Student: The target is TsaE, a tRNA threonylcarbamoyladenosine biosynthesis protein from Rhodobacterales: MKEFILLNQTFETNSINEKEMAELARQIGQIIQFDDTLLLSGEIGAGKSYFCRKLIQSRQLYPEEVPSPTFTLVQTYETNSGEIWHVDLYRLTSAEALIELGLSEAFEEKICLIEWPDLALEIAPENALNLEILITSEQQRKVKFSWTCSNTWNKRIEAISKNFIAK

The starting antibody Fv, numbered sequentially along each chain, is: VH: EVQLQQSGPVLVKPGASVKISCKASGYRFLTSPIHWVRQSNGKSLEWIGRIIPVSGKTSYKHNFKDKASLTVDKSSSTAYMELHSLTSEDSAVYYCARRSFAYWGQGTTLTVSS VL: QAVVTQESALTTSPGETVTLTCRSSTGAITTGNYANWVQEKPDHLFTGLIAGATKRNPGVPARFSGSLIGDKAALTITGAQTEDEAIYFCALKIGDNYVFGGGTKLTVL

Predicted structure:
């Protein structure tokens, strides 16, 4: 196992459309398990909630509506392989509110999809995967993945990257 | 590697209080709950409670609410359990554990004897 | 008062497959109970084997697996070894608390 001190790993997709974004979300959904955390950043309208919705629906036998958790802060979903917490921190102003939501325990026991993750960065687990969604045109996006826990993510992301690189 | 190093064995008289320490290393102490568990007379394990180090927020099993007090010292990455009003029924080996129960301290033997 | 029930003892032989079970008095065990399997070896040596019913902790041998079967959580040891002789505890999250089972003494002869 490599030492964790400063090693960052990254991967960036080509510009992808909405259908390709849904497929990326599905593939990420297939490889994550409980105690994995995804930290999703990007400007308003970049597609964070769409990504999370497609990921959640891909893990359900009978997909349900996945409304944005901007006002409820946390929405929870039972799936065939564990509970998903869909969290939106946009409206929060205090890191202490995260503890009241139960995120410290959720990070160890659930799949956590966190939109607007700035307040969570200091408490997020070392195995978190960062996703930044970048608008490249009205209908196109790039997704930048970054992580520090290479044992957790290197092979997982390598497998997915083969499907999202022009060859 | 993850380590949870507990304080040494303790012998006290009934009515005393004791404070058991659990020093953590090898992971992000502030974000991972620390659980406390005891094992009496080689019997089953009893969950006492847990503390979230970043906030100090605690949760206790109801029968331990007045028996145990969990605290942390963030600067030393050390969790503490104080046990109050000890009786012989409190004689046990006490453990800290993290990542639910993946990693355990070595245990602290508490003997309460008149 | 939730009660978590395990077999008190099981005996197996090297190379055999053995399954330990864990049952809750509160109903069927689900993923929300975050079942953990913990091994106790002599002199109070505790090691977490399985988290969340199914996930093997780092460094745990592949012969250990966890599952939900019917209403129960199960720990299966495929190809038991003599060093697997130990006490195995199940822990379930019920409400905001964890509840341990009584432990199963596994003997490997």
């Amino acid at each position: 196992m490599k030492e964790f001190i400063l090693l960052n790993q990254t991967f960036e997709t080509n510009s992808i459309n909405e259908k390709e974004m849904a497929e990326l979300a599905r593939q990420i959904g297939q490889i994550i398990q409980f105690d994995d955390t995804l930290l999703l950043s990007g400007e308003i309208g970049a597609g964070k909630s769409y990504f999370c919705r497609k990921l959640i629906q891909s893990r359900q036998l009978y997909p349900e509506e996945v409304p944005s958790p901007t006002f409820t802060l946390v929405q929870t979903y039972e799936t065939n392989s564990g509970e998903i917490w869909h969290v939106d921190l946009y409206r929060l102003t205090s890191a202490e509110a995260l503890i009241e939501l139960g995120l410290s325990e959720a990070f160890e026991e659930k799949i956590c999809l966190i939109e607007w993750p700035d307040l969570a960065l200091e408490i997020a687990p070392e195995n978190a995967l960062n996703l930044e969604i970048l608008i490249t045109s009205e209908q196109q996006r790039k997704v930048k993945f970054s992580w520090t826990c290479s044992n957790t993510w290197n092979k997982r992301i390598e497998a997915i990257s083969k499907n999202f690189i022009a060859k | 590697e993850v380590q949870l190093q507990q304080s040494g064995p303790v012998l006290v008289k009934p009515g005393a209080s004791v404070k058991i320490s659990c020093k953590a290393s090898g992971y992000r102490f502030l974000t991972s709950p620390i659980h406390w568990v005891r094992q009496s007379n080689g019997k089953s394990l009893e969950w006492i409670g847990r503390i979230i180090p970043v906030s100090g927020k605690t949760s206790y099993k109801h029968n331990f609410k007045d028996k145990a007090s969990l605290t942390v010292d963030k600067s030393s990455s050390t969790a503490y359990m104080e046990l109050h009003s000890l009786t012989s029924e409190d004689s046990a080996v006490y453990y800290c554990a993290r990542r639910s129960f993946a990693y355990w301290g070595q245990g602290t033997t508490l003997t309460v004897s008149s | 008062q939730a009660v978590v029930t395990q077999e008190s003892a099981l005996t197996t032989s090297p190379g055999e497959t053995v399954t330990l079970t864990c049952r809750s008095s509160t109903g069927a065990i689900t993923t929300g109970n975050y079942a953990n399997w913990v091994q106790e070896k002599p002199d109070h040596l505790f090691t977490g084997l399985i988290a969340g019913a199914t996930k093997r902790n780092p460094g745990v041998p592949a012969r250990f697996s966890g599952s939900l079967i019917g209403d129960k959580a199960a720990l299966t040891i495929t190809g038991a070894q003599t060093e697997d002789e130990a006490i195995y505890f199940c822990a379930l999250k019920i409400g905001d608390n964890y509840v341990f089972g009584g432990g199963t003494k596994l003997t490997v002869l």

How does it sit?

Tutor: Every structure here is a model, and every gain, loss or tie in binding is computed rather than measured. The Fv covers an acidic surface. VH R50 pairs with target E105, VH S32 hydrogen-bonds to E108, and VL Y34, K93 and Y98 surround E109. VH R99 and VL K55 form salt bridges with target D35, while VH V54 rests against I99 and I123.

Student: Does combining VH S32T, I52V and V54I leave binding unchanged?

Tutor: No, predicted binding drops sharply. Besides the bond from S32, the original side chains touch target S104, I99 and I123. The variant has no reliable pose, so I cannot single out a substitution.

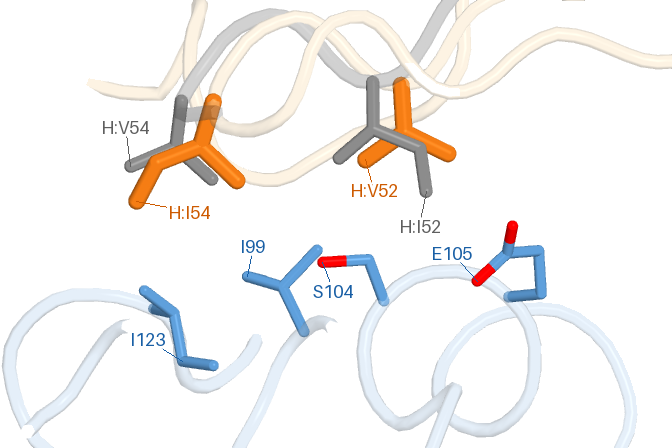
VH V54I and I52V near target I99, S104, E105 and I123, with old side chains gray, new ones orange and target residues blue. In every panel, a dashed line is a polar contact in that particular model; the text follows the consensus of the predictions, so the two can differ.

Student: Does VL Y34F weaken binding?

Tutor: No, it is predicted to strengthen it, and becomes the current lead. This CDR-L1 ring keeps its contact with target E109 and now also meets the target's F34. Losing the hydroxyl may let it settle against that nonpolar neighbor.

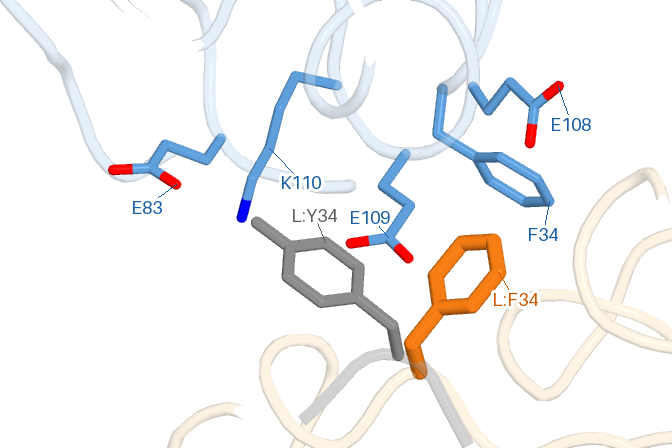
VL Y34F near target F34, E108 and E109.

Student: What's the verdict on VH R99E with VL T31P and G52A?

Tutor: Unfavorable: much weaker predicted binding, with no dependable pose. The two VL positions only graze target G82 and F34, whereas VH R99 pairs with D35. Repulsion from the reversed charge is plausible, but all three changed together.

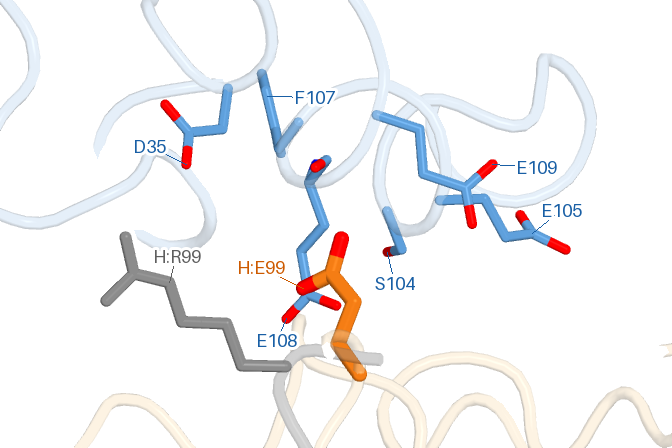
VH R99E, overlaid on the earlier design's pose, near target D35, E108 and E109.

Student: Is binding unchanged by VL Y98R?

Tutor: No, computed binding goes up, making this the current lead. In CDR-L3, a hydrogen bond to target E109 becomes a salt bridge. That charge pairing probably outweighs VL K93's lost packing against the same glutamate.

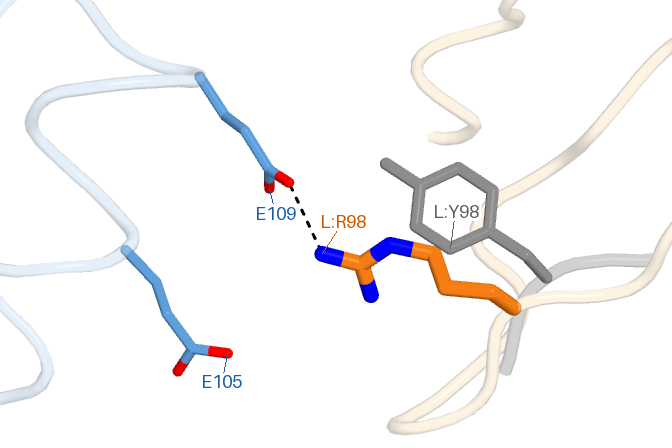
VL Y98R near target E105 and E109.

Student: Does VL K93E weaken it?

Tutor: No, it looks unaffected in the model, and we keep K93. The glutamate puts like charge beside target E109, and both VL 93 and R98 lose their salt bridges there. New hydrogen bonds, from VH S100 to E109 and VL T31 to target E78, may compensate.

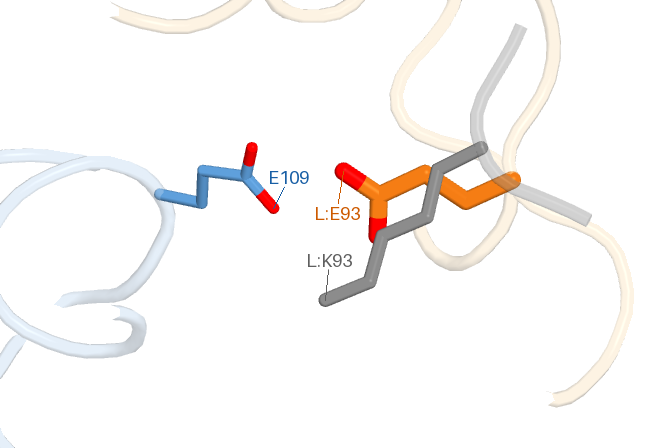
VL K93E beside target E109.

Student: What's the verdict on VH I52Q with VL T31Q and F34N?

Tutor: Weaker predicted binding, so none is kept. VH 52 trades packing on target I99 and S104 for hydrogen bonds to S104 and E105. VL Q31 lies against target S81 and G82, and VL N34 keeps target F34 but leaves E109. Polar bonds may not repay lost packing, though this round cannot separate the three.

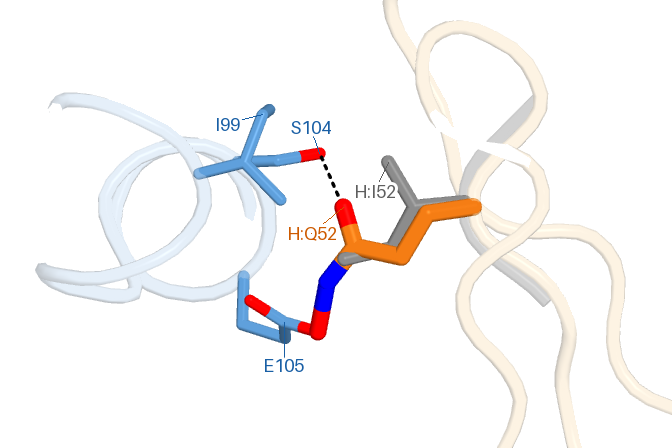
VH I52Q near target I99, S104 and E105.

Student: Does binding stay the same with VH T31S and I52V plus VL F34N?

Tutor: No, it rises greatly in the prediction, and all three enter the current lead. VH S31 still touches target I123, VH V52 shifts from I99 and S104 to E105, and VL N34 again keeps only target F34. Target E108 exchanges its hydrogen bond with VH S32 for one with VH H35, while VH P33 gains contact with S104 and E108. Smaller side chains may let the loops seat better. The credit belongs to the combination, since I52V and F34N each appeared in a losing set.

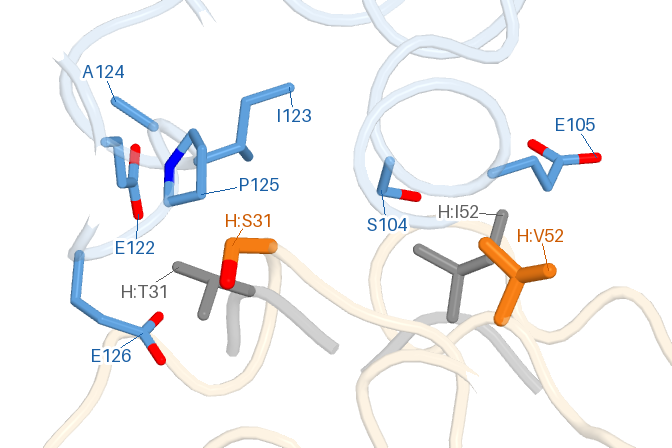
VH T31S and I52V near target S104, E105 and I123.

Student: Is VL N34Y weakening?

Tutor: Yes, severely, by prediction, so N34 stays. Tyrosine keeps target F34, regains E109 and hydrogen-bonds to K110, yet VH P33 loses target S104 and E105. The larger residue may unseat VH, so extra local contacts can mislead.

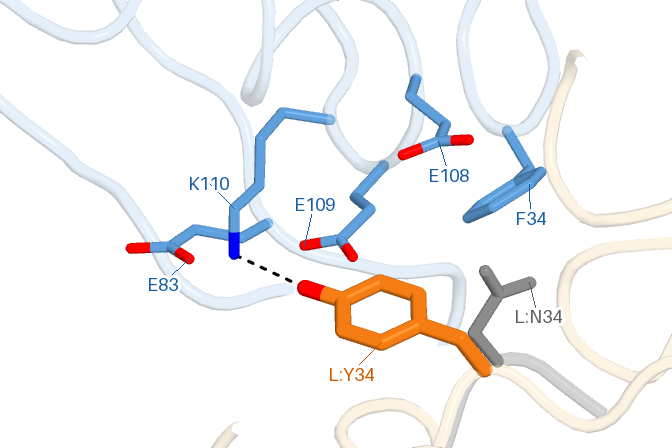
VL N34Y near target F34, E109 and K110.

Student: And the verdict on VH R28Y?

Tutor: Unfavorable: the model binds less well, and we retain R28. This CDR-H1 arginine hydrogen-bonds to the backbone of target L121 and A124 and lies against E122. Tyrosine merely brushes A124, presumably lacking arginine's flexible reach and multiple donors.

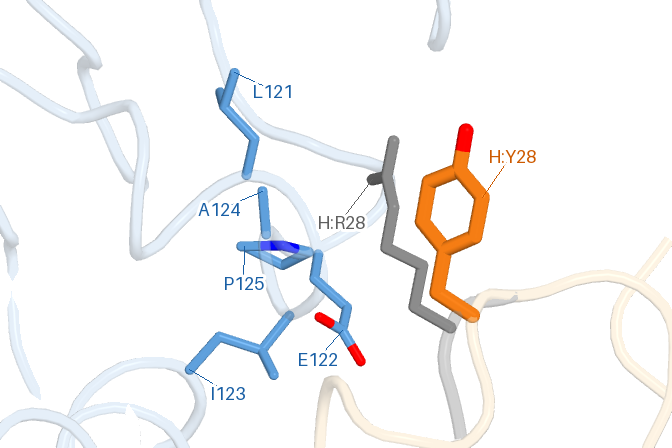
VH R28Y near target L121, E122 and A124.

Student: Does VH S32A leave binding as it is?

Tutor: No, expected binding goes down, so serine remains. It only grazes target S104 and E108, and alanine grazes S104 alone. Those faint contacts explain little, but VH P33 also loses S104, suggesting that serine helps position the loop.

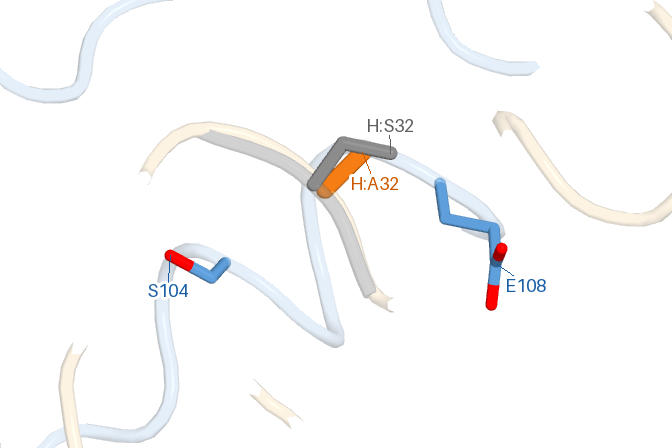
VH S32A near target S104 and E108.

Student: Does VH R99G weaken binding?

Tutor: Yes, the predicted loss is large, and it is dropped. In the current lead, this CDR-H3 arginine pairs with target D35, hydrogen-bonds to the D35 and F107 backbone, and presses against D35 and E108. With glycine, no convincing pose emerges. As a lone substitution, it points to R99 as an anchor.

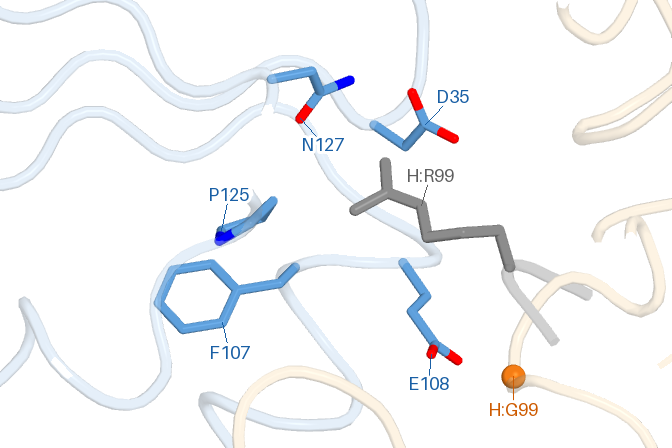
VH R99G near target D35, F107 and E108.

Student: What's the verdict on VH K57R?

Tutor: Indifferent: no real computed change, and K57 stays. This CDR-H2 lysine has no lasting target contact in the current lead, and arginine only skims E105. The position is probably too peripheral for this swap to matter.

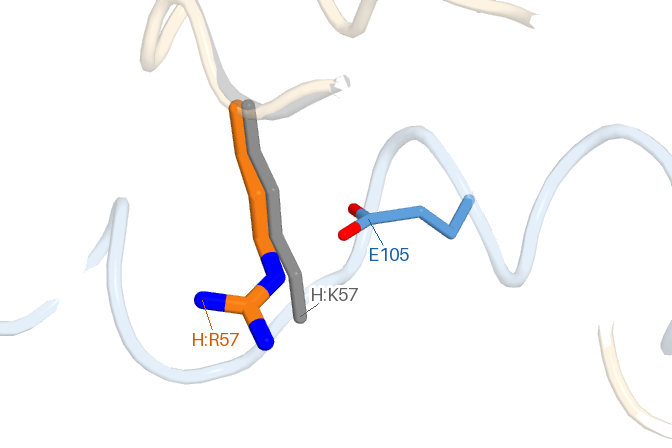
VH K57R near target E105.

Student: Does VH S32N preserve binding?

Tutor: No, modelled binding falls steeply, so we keep serine. Asparagine exchanges the light touch on target S104 and E108 for a hydrogen bond to E126. Meanwhile VH P33 loses target S104 and E105, and VH V54 loses I99. Taken with alanine, this suggests that both size and a hydroxyl matter here.

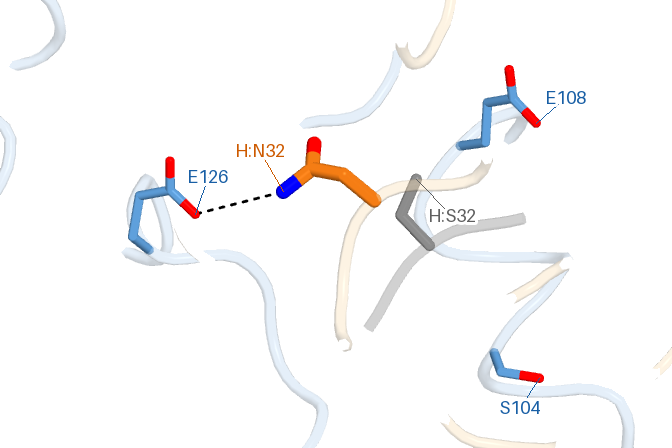
VH S32N near target S104, E108 and E126.

Student: Does VH S100K weaken binding?

Tutor: Yes, greatly, in the prediction, and it is set aside. Lysine preserves this CDR-H3 position's backbone hydrogen bond to target E108 and adds a salt bridge to E109. However, VH P33 loses target S104 and E105, and VH V52 loses E105. Accommodating the long side chain probably costs more than its charge earns.

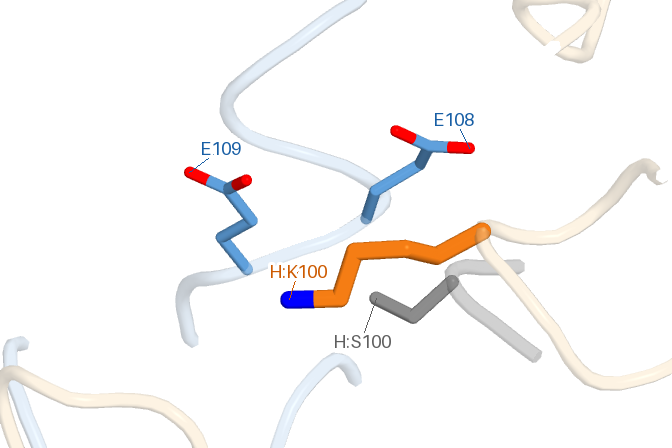
VH S100K near target E108 and E109.

Student: Which design is best overall?

Tutor: The one from round seven, predicted to bind far better than the start. It carries VH T31S and I52V with VL Y34N and Y98R: VH: EVQLQQSGPVLVKPGASVKISCKASGYRFLSSPIHWVRQSNGKSLEWIGRIVPVSGKTSYKHNFKDKASLTVDKSSSTAYMELHSLTSEDSAVYYCARRSFAYWGQGTTLTVSS VL: QAVVTQESALTTSPGETVTLTCRSSTGAITTGNNANWVQEKPDHLFTGLIAGATKRNPGVPARFSGSLIGDKAALTITGAQTEDEAIYFCALKIGDNRVFGGGTKLTVL

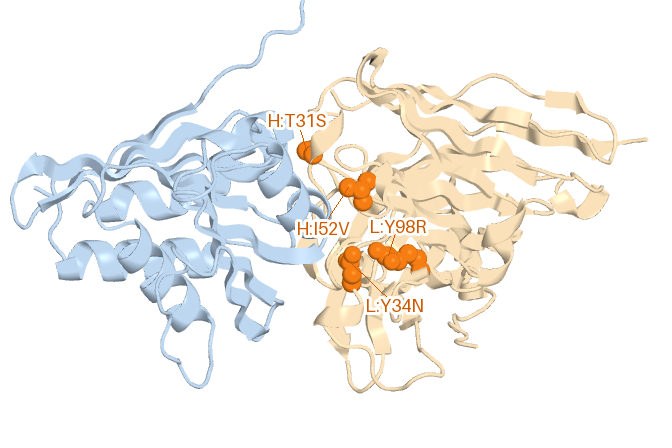
The final complex, with the target pale blue, the binder pale orange and side chains that differ from the start as orange spheres.

Student: So what does this target want from a binder?

Tutor: The predictions favor arginine at specific sites: VH 99 at target D35, VH 28 at the L121 and A124 backbone, and VL 98 at E109. VH R98 also pairs with target E126 and VL K55 with D35, though neither was varied. VL 93 and VH 57 tolerate the changes tried.

Elsewhere they favor compact residues: serine at VH 32 and 100, asparagine over tyrosine at VL 34, and, as part of a combination, VH S31 and V52. These accompany VH P33 resting on target S104, E105 and E108. Avoid removing the VH 28 and 99 arginines, or adding bulk that gains a hydrogen bond or salt bridge while pulling P33 off that helix.